The target is an RNA polymerase sigma factor from Eubacteriales.

Target sequence: MSEEIENITYFSKTDLLHEIILDEEKNALWNALRKLSDKKREVILLQYFAGFDQRKIAAVLQITPENVRILSYRAKKELKKLLGGERKL

Starting minibinder: SPLEGLSPEERALRLQLEPAKRSFVRVLLKSGEYYERTGEEPEGPTSREFARLARRAKRAADRGDQAAVDETAFEAAVAFQLLL

Co-folded model of the target and the binder:
Amino acid sequence: MSEEIENITYFSKTDLLHEIILDEEKNALWNALRKLSDKKREVILLQYFAGFDQRKIAAVLQITPENVRILSYRAKKELKKLLGGERKL
Amino acid sequence: SPLEGLSPEERALRLQLEPAKRSFVRVLLKSGEYYERTGEEPEGPTSREFARLARRAKRAADRGDQAAVDETAFEAAVAFQLLL
């Protein structure tokens, strides 16, 4: 009984600390995403958060799959530069 | 103004995040339109949850309910660990 109550409280505290750490990481990533052009940012969001493949991204954004590949490559290169000065996870 | 009462750091952060927030909302709406148009049923719980939220956002936008669009976008950002 007491152990179960403490376990619930422990998970709650751990969740709050986890959210704080994730918030800092998400702010850094979000700040980097903000610096991308609109097209690059949209490709990254569709690719990594929506889980779309290149052909589906092309269909959604009404651009060619070749353009998706180019935008993805440039976006990843730019993100690596913007995030490379931050402490590693 | 929506910036009134915020510290300089908070104002800078909010202003810096607005374009990315708009892009996330736009992506969510375009994905919702895609799923409604194609009838595609994505595989896996993560893709199904994204599709559910995307369709909900699109339907809210179709009825002009911007508050529901924003709320749905916030829920999606939290679910996929994009703090806004």

Every structure here was computed rather than measured, and every statement about binding is a prediction drawn from the modelled interface.

The first variant carried S31R. Ser31, in the binder's second helix, lay against the target's Phe52. In this variant, the predicted interaction with the target was greatly weakened. No reliable bound arrangement emerged, so the arginine's contacts were unknown. A site that held a small serine may have lacked room for a long, charged side chain.

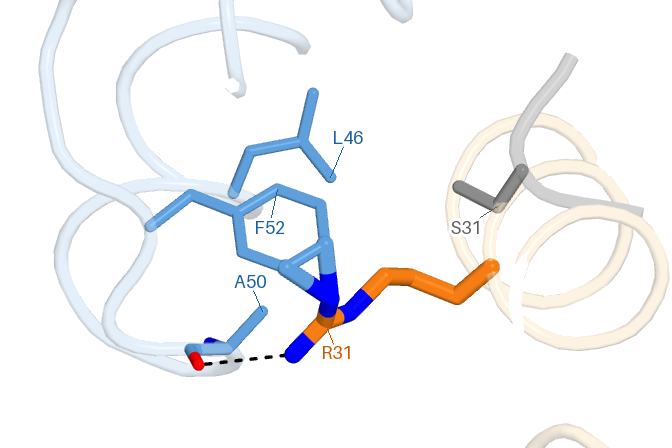
S31R near the target's Leu46, Ala50 and Phe52, with the old side chain in gray, the new one in orange and target residues in blue. In every panel, a dashed line is a polar contact in that particular model; the description keeps to bonds found in a majority of the models.

The starting design remained the running best and next received V27L. Val27, also in helix 2, nestled against the target's Glu42, Leu45 and Leu46. Predicted affinity after V27L was sharply reduced, and the binder could not be placed with confidence. Leucine is only one carbon larger than valine, but it branches farther from the backbone, so shape probably mattered here as well as hydrophobicity.

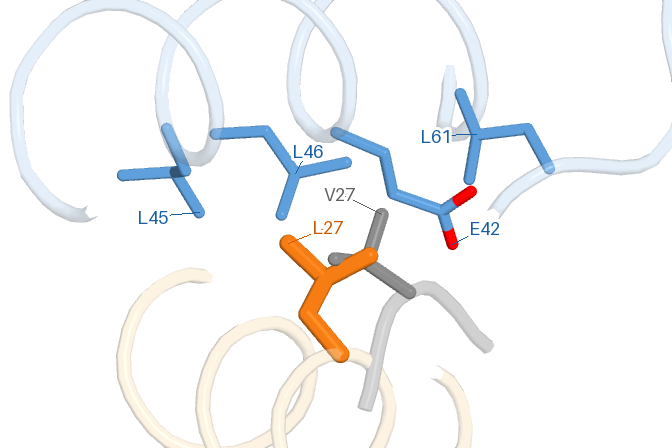
V27L beside the target's Glu42, Leu45, Leu46 and Leu61.

Q16E, F50D and L82I were then made together. Gln16 in helix 1 touched the target's Arg34, Phe50 in helix 3 rested on the target's Ala50 and Phe52, and Leu82 in helix 4 had no stable partner. Under these substitutions, the computed affinity moved steeply downward, and the binding mode became uncertain. Putting a charged aspartate against a nonpolar patch was a plausible cause, although its effect could not be separated from the other two.

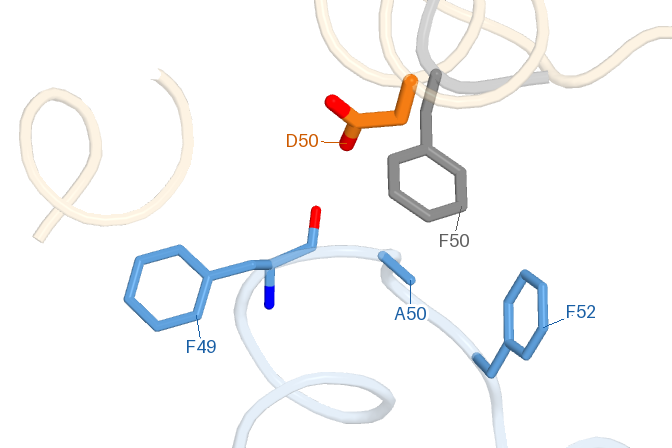
F50D, with the variant laid onto the earlier design's pose, near the target's Phe49, Ala50 and Phe52.

Another variant combined P19L, R26L and L83Y. The binder's loop residue Pro19 grazed the target's Arg41, Arg26 in helix 2 formed a salt bridge with the target's Glu42, and Leu83 in helix 4 made no lasting contact. This variant was predicted to bind the target worse. Again the model gave no dependable placement. Leucine cannot form a salt bridge, and removing a proline loosens the backbone, but the loss could not be assigned to any one substitution.

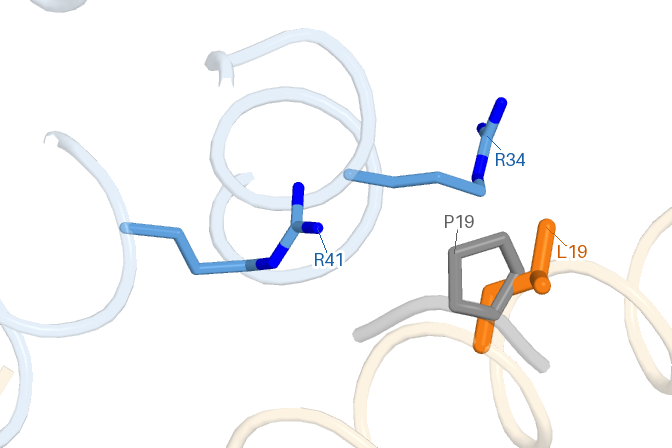
P19L, with the variant laid onto the earlier design's pose, near the target's Arg34 and Arg41.

L84E altered the binder's C-terminal residue, a leucine that leaned on the target's Trp30. In the L84E variant, the modelled interaction was essentially preserved. The binder shifted, the glutamate only brushed the target's Lys26, and the binder's Phe74 came against the target's Thr14. That new contact may have offset the lost one, or the mobile chain end may have contributed little. The starting design was retained.

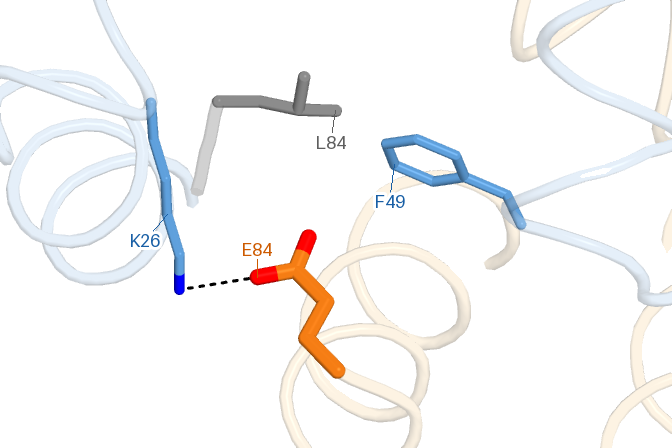
L84E, with the old binder laid onto the new pose, near the target's Lys26 and Phe49.

V27F placed an aromatic ring where the binder's valine met the target's Glu42, Leu45 and Leu46. Expected affinity after V27F was greatly reduced, with no trustworthy model of the complex. Since leucine and phenylalanine had both fared poorly, the likeliest reading was a snug site with little room for anything longer than valine.

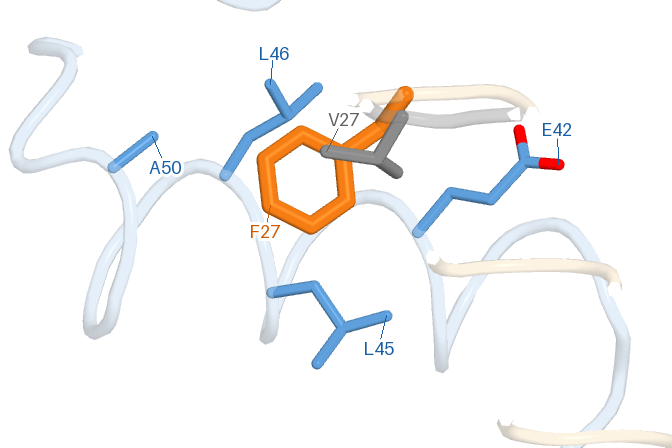
V27F, with the variant laid onto the earlier design's pose, beside the target's Glu42, Leu45, Leu46 and Ala50.

K30R exchanged one basic residue for another in helix 2, where Lys30 lay along the target's Val60. Under K30R, the predicted affinity hardly moved. The pose shifted, yet arginine still met Val60. Both side chains have an aliphatic stalk, which probably supplied the contact equally well. The substitution was not kept.

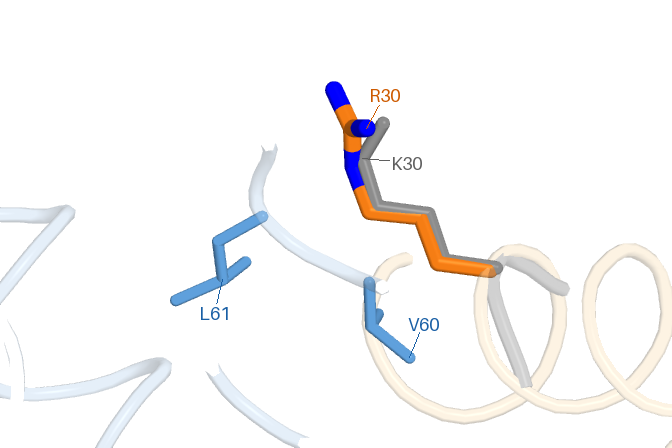
K30R, with the old binder laid onto the new pose, near the target's Val60 and Leu61.

F24L, V27Q and E40K followed as a group. The binder's Phe24, in helix 2, touched the target's Trp30 and Leu45, Val27 sat against the target's Glu42, Leu45 and Leu46, and the binder's loop residue Glu40 formed a salt bridge with the target's Lys56. This variant was expected to bind far worse, and its position on the target was unresolved. It shrank an aromatic contact, put a longer polar group at position 27 and reversed a charge. Any of these could have contributed.

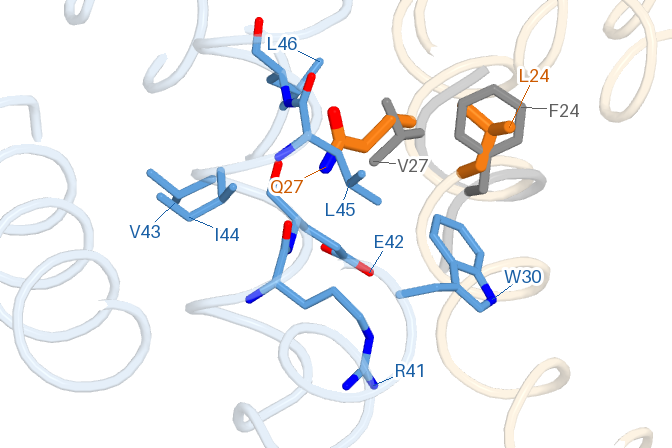
V27Q and F24L, with the variant laid onto the earlier design's pose, near the target's Trp30, Arg41, Glu42, Leu45 and Leu46.

E40A, made alone, trimmed the loop glutamate that paired with the target's Lys56. In the E40A variant, the predicted interaction was greatly strengthened. Alanine made no persistent contact, but the binder settled differently, bringing its Glu10 against the target's Leu17, its Thr46 against the target's Phe49 and its Gln81 against the target's Ile20. An exposed salt bridge often yields little net energy, and releasing this one may have allowed a better fit elsewhere. This variant became the running best.

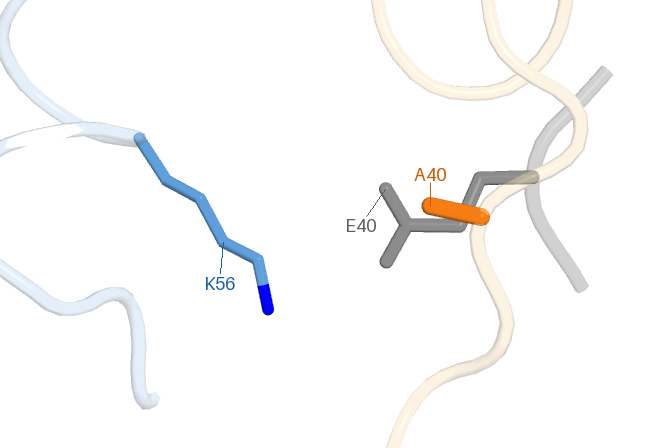
E40A near the target's Lys56.

On that background came Q16M. The binder's Gln16 now formed a hydrogen bond with the target's Asn27. Computed affinity after Q16M was about unchanged. Methionine lay against the target's Trp30 instead, and the binder's Ala76 reached the target's Phe49. A polar contact seemed to have been traded for nonpolar ones of similar worth, and the running best kept its glutamine.

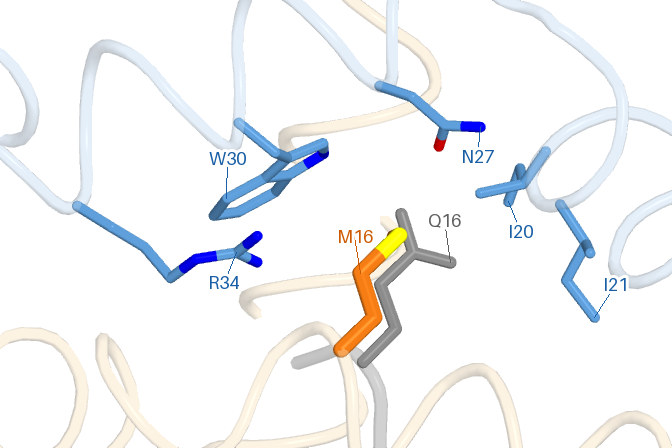
Q16M among the target's Ile20, Ile21, Asn27, Trp30 and Arg34.

E10L replaced a helix 1 glutamate that formed a salt bridge with the target's Lys13 and touched the target's Leu17. Under E10L, the modelled affinity stayed roughly level. The leucine found no regular partner, and the binder's Leu13 also lost touch with the target's Leu17. The contacts did not explain why these losses cost so little. The substitution was set aside.

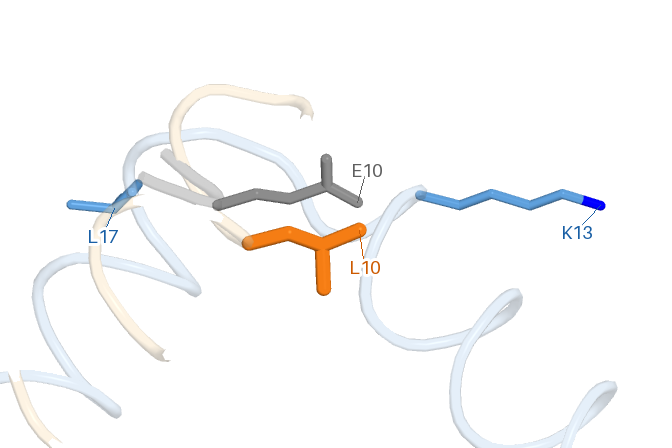
E10L near the target's Lys13 and Leu17.

Q81M was made in helix 4, where Gln81 lay against the target's Ile20 and Lys26 and shared a backbone hydrogen bond with that lysine. The Q81M variant was predicted to bind better. Methionine kept those interactions and also reached the target's Trp30, although the binder's Pro19 and Ala79 parted from the target's Arg34 and Phe49, respectively. A flexible nonpolar side chain probably suited the space between isoleucine and tryptophan better than an amide did. Q81M joined E40A in the running best.

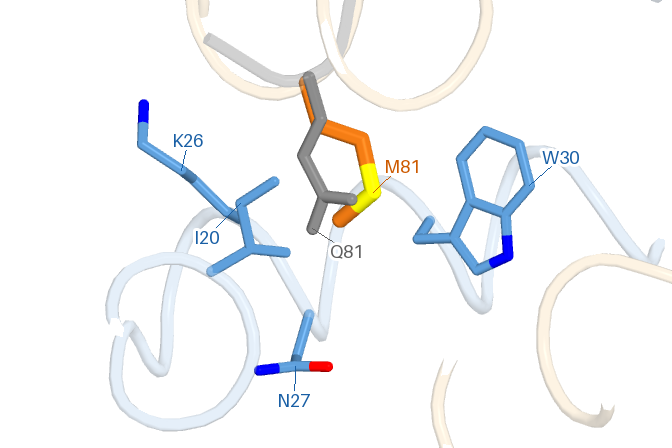
Q81M among the target's Ile20, Lys26, Asn27 and Trp30.

A20F, A40E and A77F were introduced together. The binder's loop residue Ala20 touched the target's Trp30 and Arg41, Ala40 had no steady partner, and Ala77 in helix 4 also touched Trp30. In this variant, the computed interaction was largely preserved. Phe20 added the target's Arg34 to the old contacts, Phe77 stayed on Trp30, and Glu40 restored the salt bridge to the target's Lys56. The binder's Glu9 and Leu13 gained contacts around the target's Leu17, His18 and Ile21, while its Leu17, Tyr34 and Glu71 lost contacts with the target's Trp30, Phe52 and Lys13, respectively. Gains and losses may have cancelled, and the variant was not adopted.

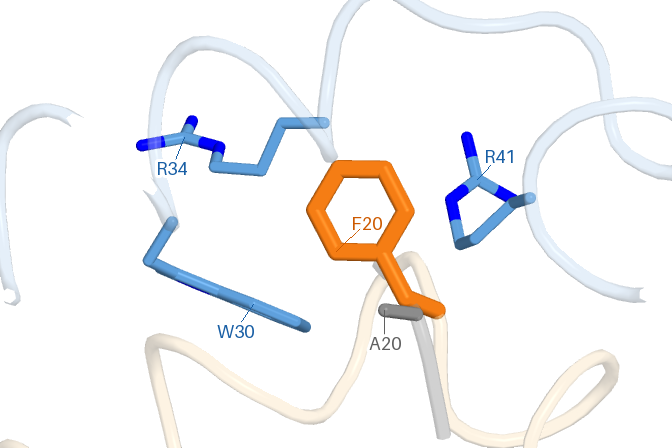
A20F beside the target's Trp30, Arg34 and Arg41.

The next variant combined Q16L, S47G and A77F. The binder's Gln16 and Ala77 both touched the target's Trp30, while Ser47 in helix 3 formed a hydrogen bond to the backbone of the target's Ala50. Predicted affinity after these substitutions was improved. Leu16 and Phe77 both lay against Trp30, position 16 gained backbone hydrogen bonding with Trp30 and the target's Arg34, and Gly47 only skimmed Ala50. The binder's Glu9, Leu13 and Ala76 met the target's Leu17, Ile21 and Phe49, respectively, and the binder's Arg14 no longer sat near the like charge of the target's Lys13. Meanwhile the binder's Leu17 left Trp30, and its Lys30 left the target's Val60. Fuller nonpolar cover of the tryptophan may have helped, but no substitution was tested alone. All three were carried forward.

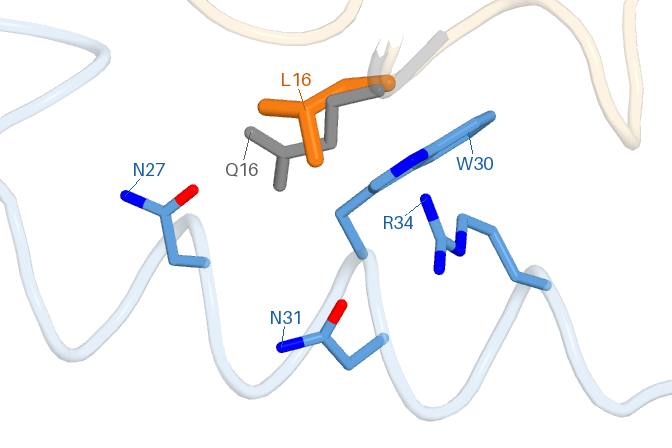
Q16L near the target's Asn27, Trp30, Asn31 and Arg34.

L83R changed a leucine at the end of helix 4 that now rested on the target's Phe49. Under L83R, the expected affinity showed no clear movement. Arginine made only glancing contact with the target's Lys26 and Phe49, while the binder's Phe24 picked up Phe49. Other binder residues apparently covered that ring well enough, and the running best stood.

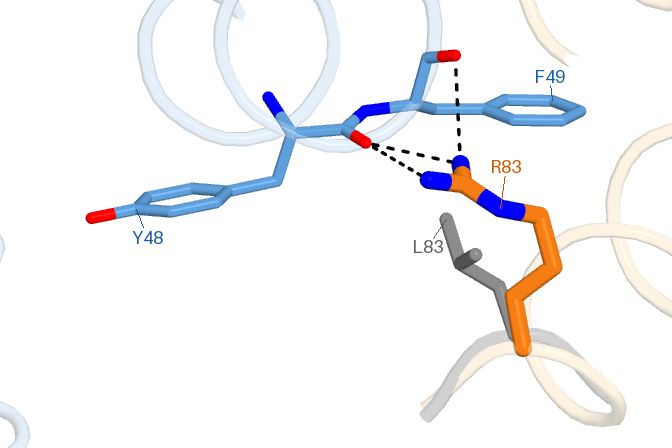
L83R near the target's Tyr48 and Phe49.

L83N put a short polar side chain in place of the same leucine on the target's Phe49. This variant was predicted to bind about the same. Asparagine likewise just grazed the target's Lys26 and Phe49, and the binder's Leu84 came against Lys26. Tolerance of both arginine and asparagine suggested that position 83 was peripheral, and the leucine stayed.

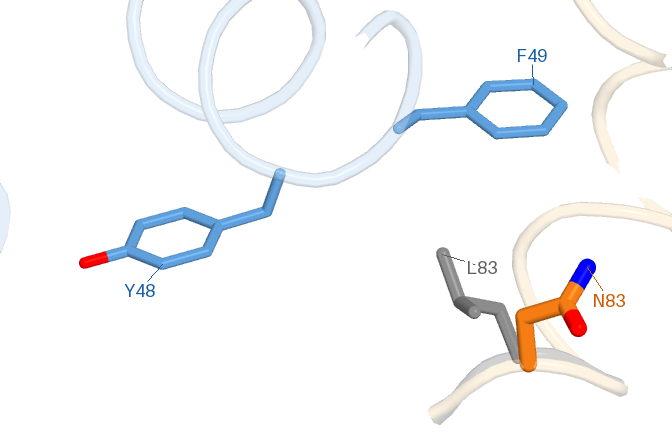
L83N near the target's Tyr48 and Phe49.

The best design overall carried Q16L, E40A, S47G, A77F and Q81M. It had a confidently modelled interface and was predicted to bind far better than the starting design.

Final sequence: SPLEGLSPEERALRLLLEPAKRSFVRVLLKSGEYYERTGAEPEGPTGREFARLARRAKRAADRGDQAAVDETAFEAFVAFMLLL

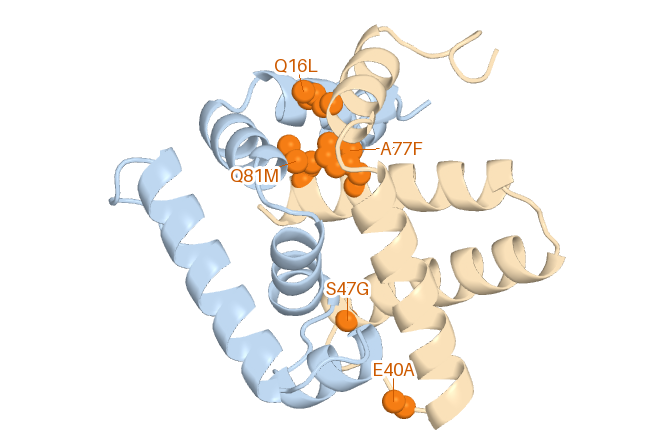
The whole final complex, with the target in pale blue, the binder in pale orange and the side chains that differ from the start as orange spheres.

The predictions favored a binder that covered the target's exposed hydrophobic residues with well-fitted nonpolar side chains. The target's Trp30 was surrounded by the binder's Leu16, Ala20, Phe24, Phe77, Phe80 and Met81, and the methionine, which also met the target's Ile20, was favored over glutamine when tested alone. The binder's Phe50 and Phe80 helped cover the target's Phe49, while a compact valine at position 27 fitted against the target's Leu45 and Leu46. Polar contacts bordered these patches, with the binder's Arg22, Ser23 and Arg26 meeting the target's Asp38, Arg41 and Glu42, though their separate worth was not established.

The predictions also favored alanine at binder position 40 over a glutamate paired with the target's Lys56, and they tolerated the substitutions tried singly at positions 10, 30, 83 and 84. They argued against longer side chains at position 27, against arginine in place of the small Ser31 and, less certainly, against removing the aromatic rings at positions 24 and 50.